Mutating an antibody Fv against a DUF1799 domain-containing protein

The target is a DUF1799 domain-containing protein from Pseudomonadota, possibly one domain of it: MEIPPDQVEAVTLFFSLATQWREGFSGRIGLDYAAIRPTAEMAGIELTPDLFRDLRAMETEALKVWSEKRT

The starting binder is an antibody Fv: VH: QVQLVQSGAEVKKPGASVKVSCKASGYTFTDYPISWVRQAPGQGLEWMGWIHPRLDLTSYNQKLQGRVTMTTDTSTSTAYMELRSLRSDDTAVYYCARGGEGTPQIFEYWGQGTLVTVSS VL: DIVMTQSPDSLAVSLGERATINCKSSQSLLSSLNGKNPLTWYQQKPGQPPKLLIYWASTRASGVPDRFSGSGSGTDFTLTISSLQAEDVAVYYCQSERKLRYTFGQGTKLEIK

The two are predicted to dock like this:
Amino acid sequence: MEIPPDQVEAVTLFFSLATQWREGFSGRIGLDYAAIRPTAEMAGIELTPDLFRDLRAMETEALKVWSEKRT
Amino acid sequence: QVQLVQSGAEVKKPGASVKVSCKASGYTFTDYPISWVRQAPGQGLEWMGWIHPRLDLTSYNQKLQGRVTMTTDTSTSTAYMELRSLRSDDTAVYYCARGGEGTPQIFEYWGQGTLVTVSS
Amino acid sequence: DIVMTQSPDSLAVSLGERATINCKSSQSLLSSLNGKNPLTWYQQKPGQPPKLLIYWASTRASGVPDRFSGSGSGTDFTLTISSLQAEDVAVYYCQSERKLRYTFGQGTKLEIK
């Protein structure tokens, strides 16, 4: 997996959300965005637009990697 | 009380493969990635890659890509590193490591190391 | 790839004196979005795994004595031991992290003079 974001807090938040993925029939389909703010608060991370963009980049890369494993 | 306990030393011939284990205890195994770092005798440290047990995501050092595979068994809380097509310069102590609780990218916890010797 | 270069390769310092170890990265480590430097210092004694000393360039890890300090930003970083003690004899490594990829410096061997 390539980790595209450049922010330390984005990496920390991404791993803290490891249990917060929505599941579809064929596997994970995306992060539960409602969980992001509470998780960031408990991790002591300030949410910013840049941080959220980095988190979405990591989400996209993870979904890509999992999709390639199913094929 | 986080502990990482590794398998014992191995002696291998060139061309063989080795699979080193790292058994984790004292925490929820699936919450943290496990990284692997090696150190050739008298040399510095080289990062090999990491695996996240819950997410089944990996990142490898590109210098080793194609020869290394990292896996986990969540039922036994054990991480594995397999290095294939061994060469004499793969002789090293192999460590597993885990990040800190609020600093997952910083290696706070280390296994005791596993010596792998590759010789003809 | 980031190259981490330490200097000196070895040094000898008298007990109670100041030891300084330098680390230089081939690219700036300063995060573009949060102003932190993901630069970590480890201590390694013979037959042991590395031990975490300093992270984010200047934050001391839990249980690390006050005589250890880290400084620097961007490409130039320094580990300082303000008053060398016998138990500080070890090899010291700097490490960069970027996008969860890691590179170590070659190490600096510290001895008692």

All structures here are modeled, so read every effect on binding as a prediction, not a measurement. H: and L: mark the binder's heavy and light chains, each numbered sequentially, and unprefixed residues are the target's.

At the start, H:Pro33, H:Trp50, H:His52, H:Pro104 and L:Leu100 surround Phe15 on a target helix. CDR-H2 reaches a second helical stretch, where H:Leu55 and H:Leu57 rest on Trp66 and H:Asp56 forms a salt bridge with Lys69. The light chain meets the target's N-terminal region, pairing L:Arg98 with Asp6, and L:Asn34 and L:Lys36 with Glu9. This design is the first incumbent, the best so far, on which each trial builds.

Trial 1. For predicted binding, H:L57F with H:S59G in CDR-H2 is severely detrimental. H:Leu57 fits among target Met1, Phe14, Ala62, Val65 and Trp66, while H:Ser59 only grazes Met1. The variant has no reliable pose. A rigid ring may crowd the leucine's niche, or glycine may slacken the loop.

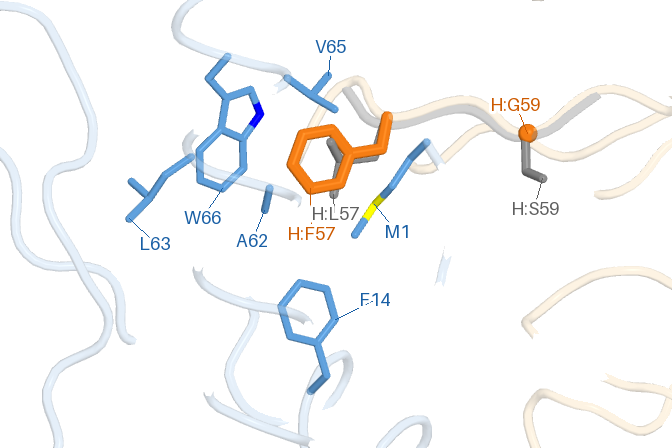
H:L57F and H:S59G on the incumbent's pose near target Met1, Phe14, Val65 and Trp66, with old side chains gray, new ones orange and target residues blue. Throughout, dashed lines are the polar contacts of just the one model drawn; the text follows the consensus of the predictions, so the two can differ.

Trial 2. As a result of H:P33F in CDR-H1 and H:E101T in CDR-H3, much predicted affinity is gained. Curiously, H:Phe33 touches target Phe15 less than the proline does, and neither residue at H:101 makes steady contact. H:Leu55 now reaches Phe15, and H:Pro104 leaves it for Val8 and Val11. Indirect repacking may explain the gain, but neither mutation can be credited alone. This variant becomes the incumbent.

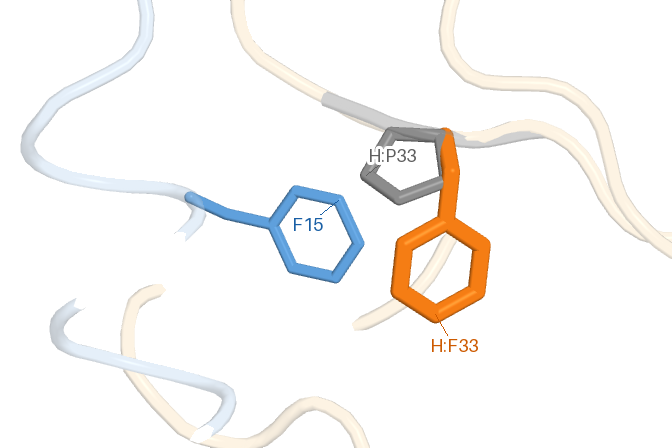
H:P33F beside target Phe15.

Trial 3. Judged against the incumbent, the modeled hold of the H:S59I and L:S31D variant is far looser. The serines, in CDR-H2 and CDR-L1, merely brush target Met1 and Gln7 respectively, and no dependable pose emerges after their replacement. Such faint contacts do not explain the loss, though aspartate could be unwelcome near acidic Asp6 and Glu9.

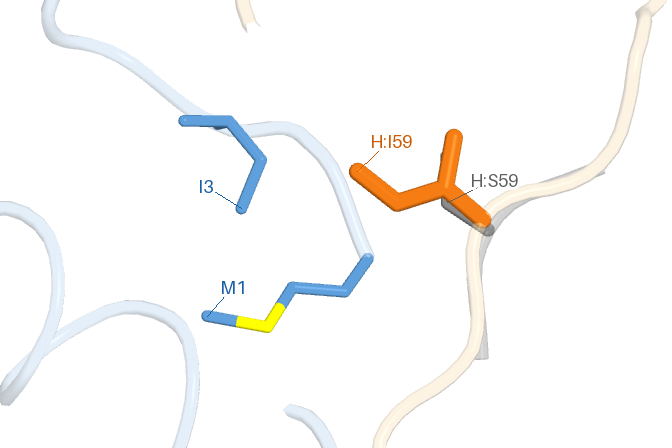
H:S59I on the incumbent's pose, near target Met1 and Ile3.

Trial 4. Once H:P104L and L:N34L are made, the predicted interaction is badly undermined. H:Pro104 in CDR-H3 lies against target Val8 and Val11, and L:Asn34 in CDR-L1 hydrogen-bonds to Glu9. The variant finds no convincing placement. Leucine offers neither proline's backbone constraint nor asparagine's amide, and either loss could matter.

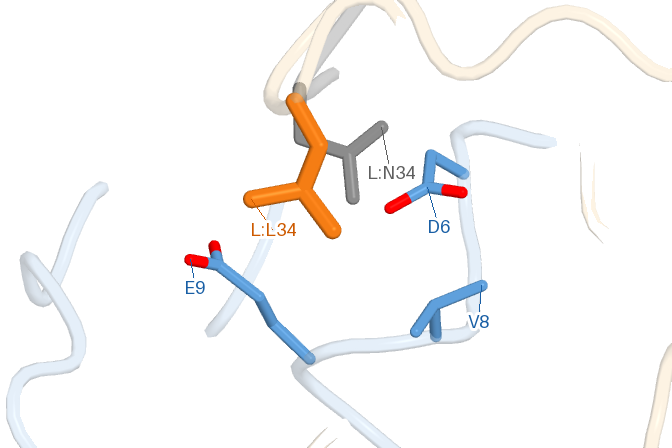
L:N34L with target Asp6, Val8 and Glu9.

Trial 5. The computed grip of the H:D56Y and L:L33I variant loosens sharply, and the binder adopts a different pose. H:Asp56 has a salt bridge and a backbone hydrogen bond with target Lys69, whereas the uncharged tyrosine instead bonds backbone to backbone with Met1. In CDR-L1, L:33 moves from Gln7 and Glu9 to Gly44, Ile45 and Glu46. Losing the charge pair plausibly frees the binder to shift.

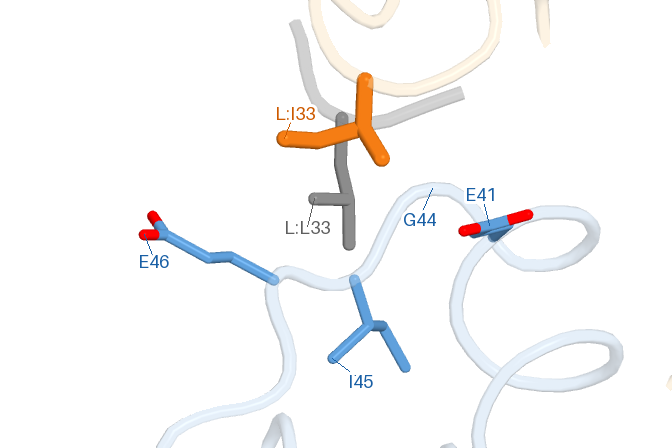
L:L33I near target Glu41, Gly44, Ile45 and Glu46, with the old binder laid onto the new pose.

Trial 6. For predicted binding, H:G99S in CDR-H3 with L:E97V in CDR-L3 is beneficial. H:99 makes no steady contact either way, and L:97 only skims target Val8 before and after. Elsewhere, H:Phe33 settles against Phe15, L:Pro38 meets Val8 and L:Ser31 hydrogen-bonds to Gln7. Serine may steady its loop, and valine may suit the nonpolar Val8 better than a carboxylate does. The pair joins the incumbent.

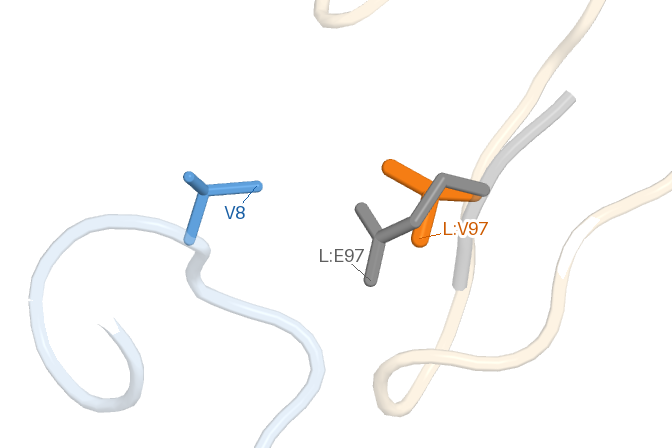
L:E97V beside target Val8.

Trial 7. As a result of H:L55I and L:R98L, much computed affinity is lost. H:Ile55 keeps the leucine's contacts with target Phe15, Ala18 and Trp66 and adds Arg28. In CDR-L3, L:Leu98 touches Pro5 but cannot replace arginine's salt bridge to Asp6. L:Lys99 also leaves Asp6, and L:Ser31 loses its bond to Gln7. These polar losses seem the likelier cause. The incumbent stays.

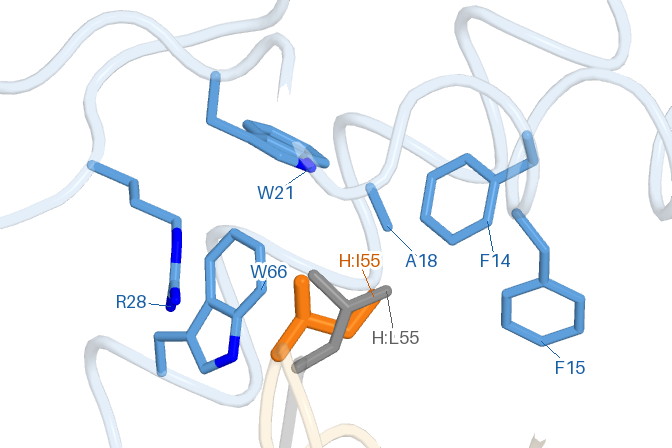
H:L55I among target Phe15, Ala18, Arg28 and Trp66.

Trial 8. Judged against the incumbent, the H:R54Y and L:S31D variant has a looser predicted hold. In CDR-H2, tyrosine preserves arginine's contacts with target Ala18 and Thr19 and the backbone hydrogen bond to Arg28. L:Asp31 trades serine's bond to Gln7 for one to the Val8 backbone, and sits near Glu9. Repulsion between the acids would fit both this result and trial 3, though L:S31D is never tested alone.

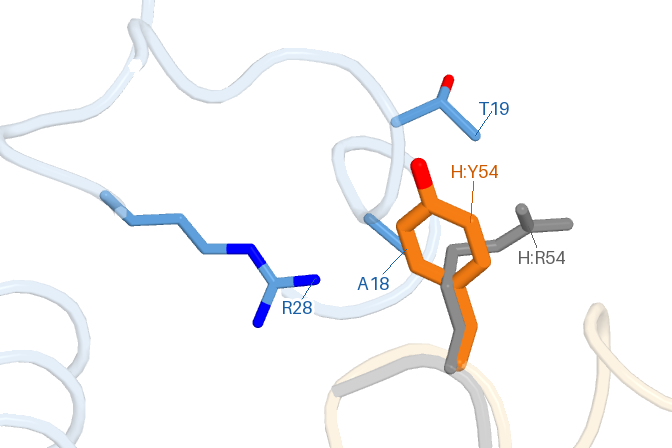
H:R54Y with target Ala18, Thr19 and Arg28.

Trial 9. Once H:S59R and L:R101K are made, the modeled interaction is undermined. In the incumbent, H:Ser59 now hydrogen-bonds to the target's Met1 backbone, but arginine finds no steady partner. Neither does L:101 in CDR-L3, before or after. H:Leu57 loses Met1, and H:Trp50 and L:Leu100 lose Ile3. A small hydroxyl side chain may help seat the target's N-terminus, consistent with the glycine and isoleucine variants.

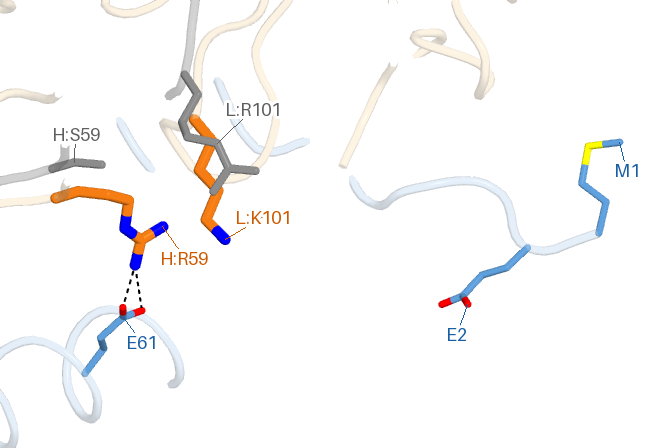
H:S59R and L:R101K, with target Met1, Glu2 and Glu61.

Trial 10. The predicted grip of the H:G102L and L:S31L variant neither tightens nor loosens appreciably. Where glycine in CDR-H3 scarcely reaches target Thr12, H:Leu102 leans on Thr12 and Ala43. L:Leu31 exchanges the Gln7 hydrogen bond for packing against Gln7 and Val8, and L:Leu33 gains a backbone bond to Gln7. However, H:Leu57 loses Ala62, L:Leu33 loses Glu9 and L:Leu100 loses Ile3. Gains and losses appear to cancel, and the incumbent stands.

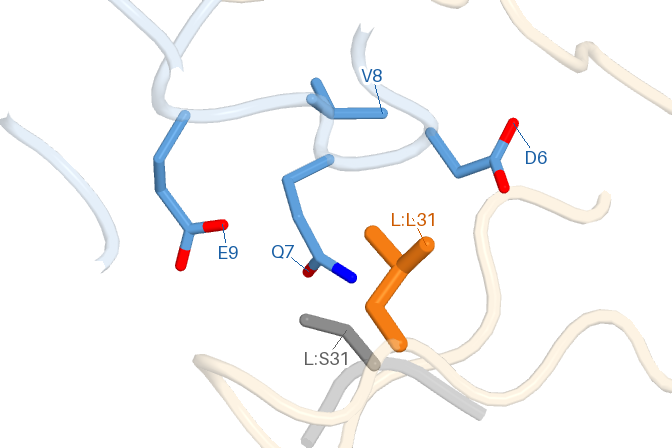
L:S31L with target Asp6, Gln7, Val8 and Glu9.

Trial 11. For modeled binding, H:G102K with H:P104K is strongly detrimental. The pose changes, and H:102 goes from skimming target Thr12 to touching Met42. H:Lys104 has no steady contact, whereas proline nestles against Val8, Val11 and Thr12. Charge probably suits this largely nonpolar helix face poorly, and the leucine variant of trial 4 hints that proline's shape matters too.

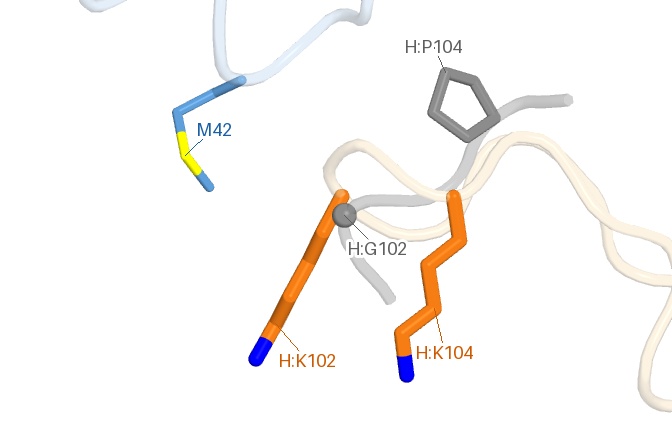
H:G102K and H:P104K with target Met42, the old binder laid onto the new pose.

Trial 12. As a result of H:H52F and H:T58S in CDR-H2, predicted affinity is gained. H:Phe52 keeps histidine's contact with target Phe15 and extends to Ala18, while H:Ser58 retains the backbone-to-backbone bond with Met1. The less polar ring plausibly suits this hydrophobic patch, although its effect is not isolated. H:Leu57 gives up Phe14 and L:Leu100 gives up Phe15, yet the variant becomes the incumbent.

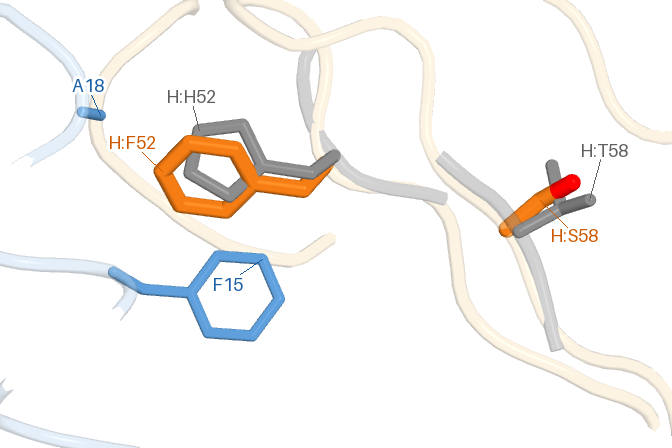
H:H52F and H:T58S, with target Phe15 and Ala18.

Trial 13. Judged against the incumbent, the computed hold of the H:L55G and H:D56Q variant is much looser, and its pose is uncertain. Glycine removes the side chain lying against target Phe15, Ala18 and Trp66, and glutamine removes the charge facing Lys69. Neighboring hydrophobic and ionic anchors thus go together, and either could account for the loss.

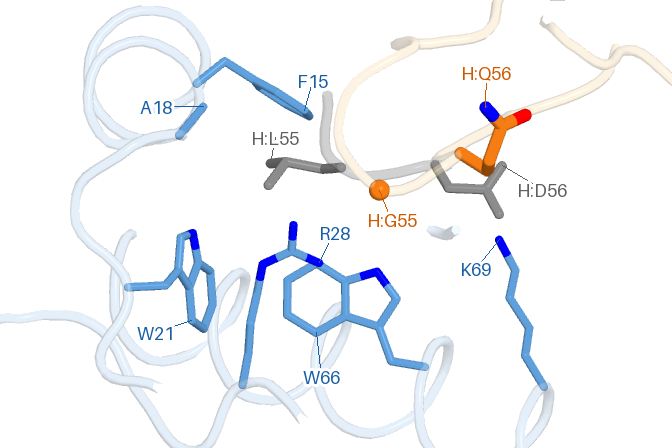
H:L55G and H:D56Q on the incumbent's pose, near target Phe15, Ala18, Trp66 and Lys69.

Trial 14. Once L:L33K and L:N34D are made, the predicted interaction is preserved at about the incumbent's level. L:Lys33 keeps leucine's contact with target Gln7 and adds a salt bridge to Asp54. L:Asp34 loses asparagine's hydrogen bond to Glu9 and brings a like charge close to it, while H:Gly102 gains a backbone bond to Thr12. The new bonds may offset the repulsion. Neither mutation is kept.

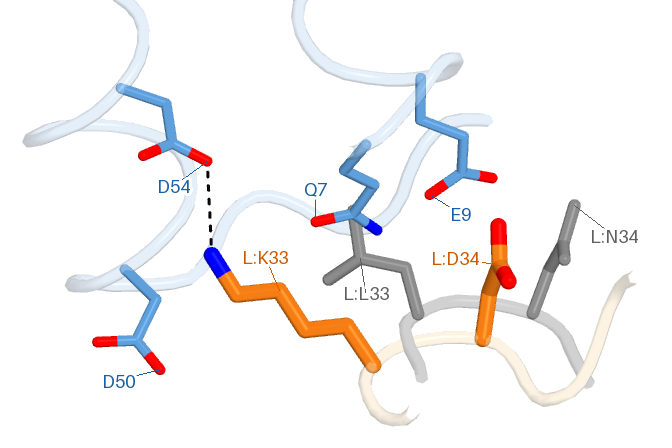
L:L33K and L:N34D with target Gln7, Glu9, Asp50 and Asp54.

Trial 15. The modeled grip of the H:R54G and L:N34K variant loosens greatly. H:Arg54 covers target Ala18 and Thr19, and L:Asn34 bonds to Glu9, but the variant yields no trustworthy pose. Lysine could in principle pair with Glu9, so the missing bulk or added flexibility at H:54 is a reasonable, unproven suspect.

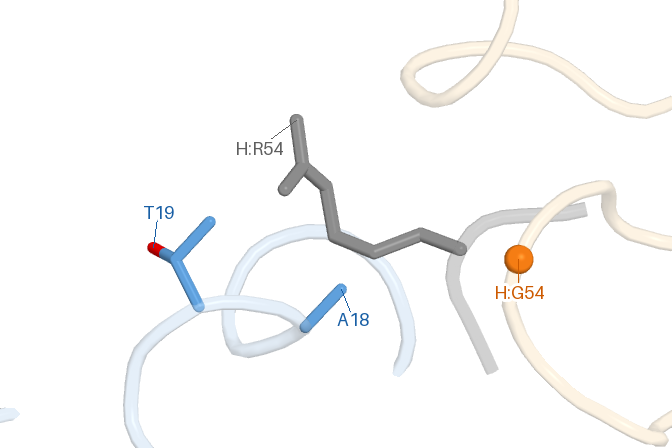
H:R54G on the incumbent's pose, near target Ala18 and Thr19.

The best design overall comes from trial 12 and carries H:P33F, H:H52F, H:T58S, H:G99S, H:E101T and L:E97V. It is predicted to bind far better than the start, with a confidently modeled interface: VH: QVQLVQSGAEVKKPGASVKVSCKASGYTFTDYFISWVRQAPGQGLEWMGWIFPRLDLSSYNQKLQGRVTMTTDTSTSTAYMELRSLRSDDTAVYYCARSGTGTPQIFEYWGQGTLVTVSS VL: DIVMTQSPDSLAVSLGERATINCKSSQSLLSSLNGKNPLTWYQQKPGQPPKLLIYWASTRASGVPDRFSGSGSGTDFTLTISSLQAEDVAVYYCQSVRKLRYTFGQGTKLEIK

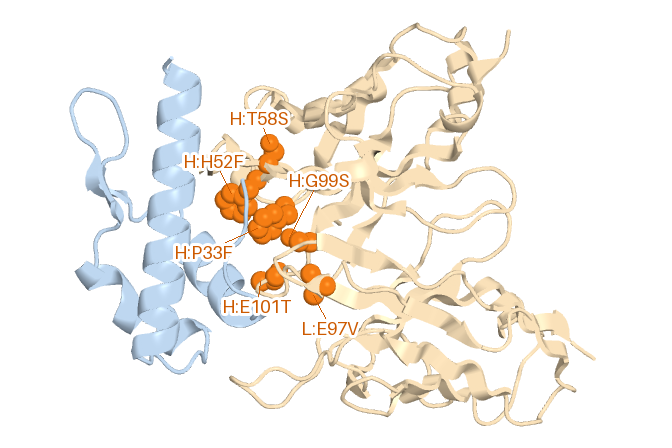
The final complex, with the target pale blue, the binder pale orange and side chains that differ from the start as orange spheres.

For this target, the predictions favor aromatic side chains at H:33, H:50 and H:52 around Phe15, leucines at H:55 and H:57 against Trp66, and proline at H:104 against Val8 and Val11. Around this core they favor complementary charges, H:Asp56 for Lys69 and L:Arg98 for Asp6, and a small hydroxyl at H:59 for the Met1 backbone. Uncharged residues at H:101 and L:97 accompany predicted gains despite making little contact, and CDR-L1 tolerates some exchanges without improving.

The predictions argue against breaking those two salt bridges, putting glycine at H:54 or H:55, replacing H:Pro104, or placing an uncompensated acid near Glu9. Because the mutations come in pairs, each single-position preference remains an inference.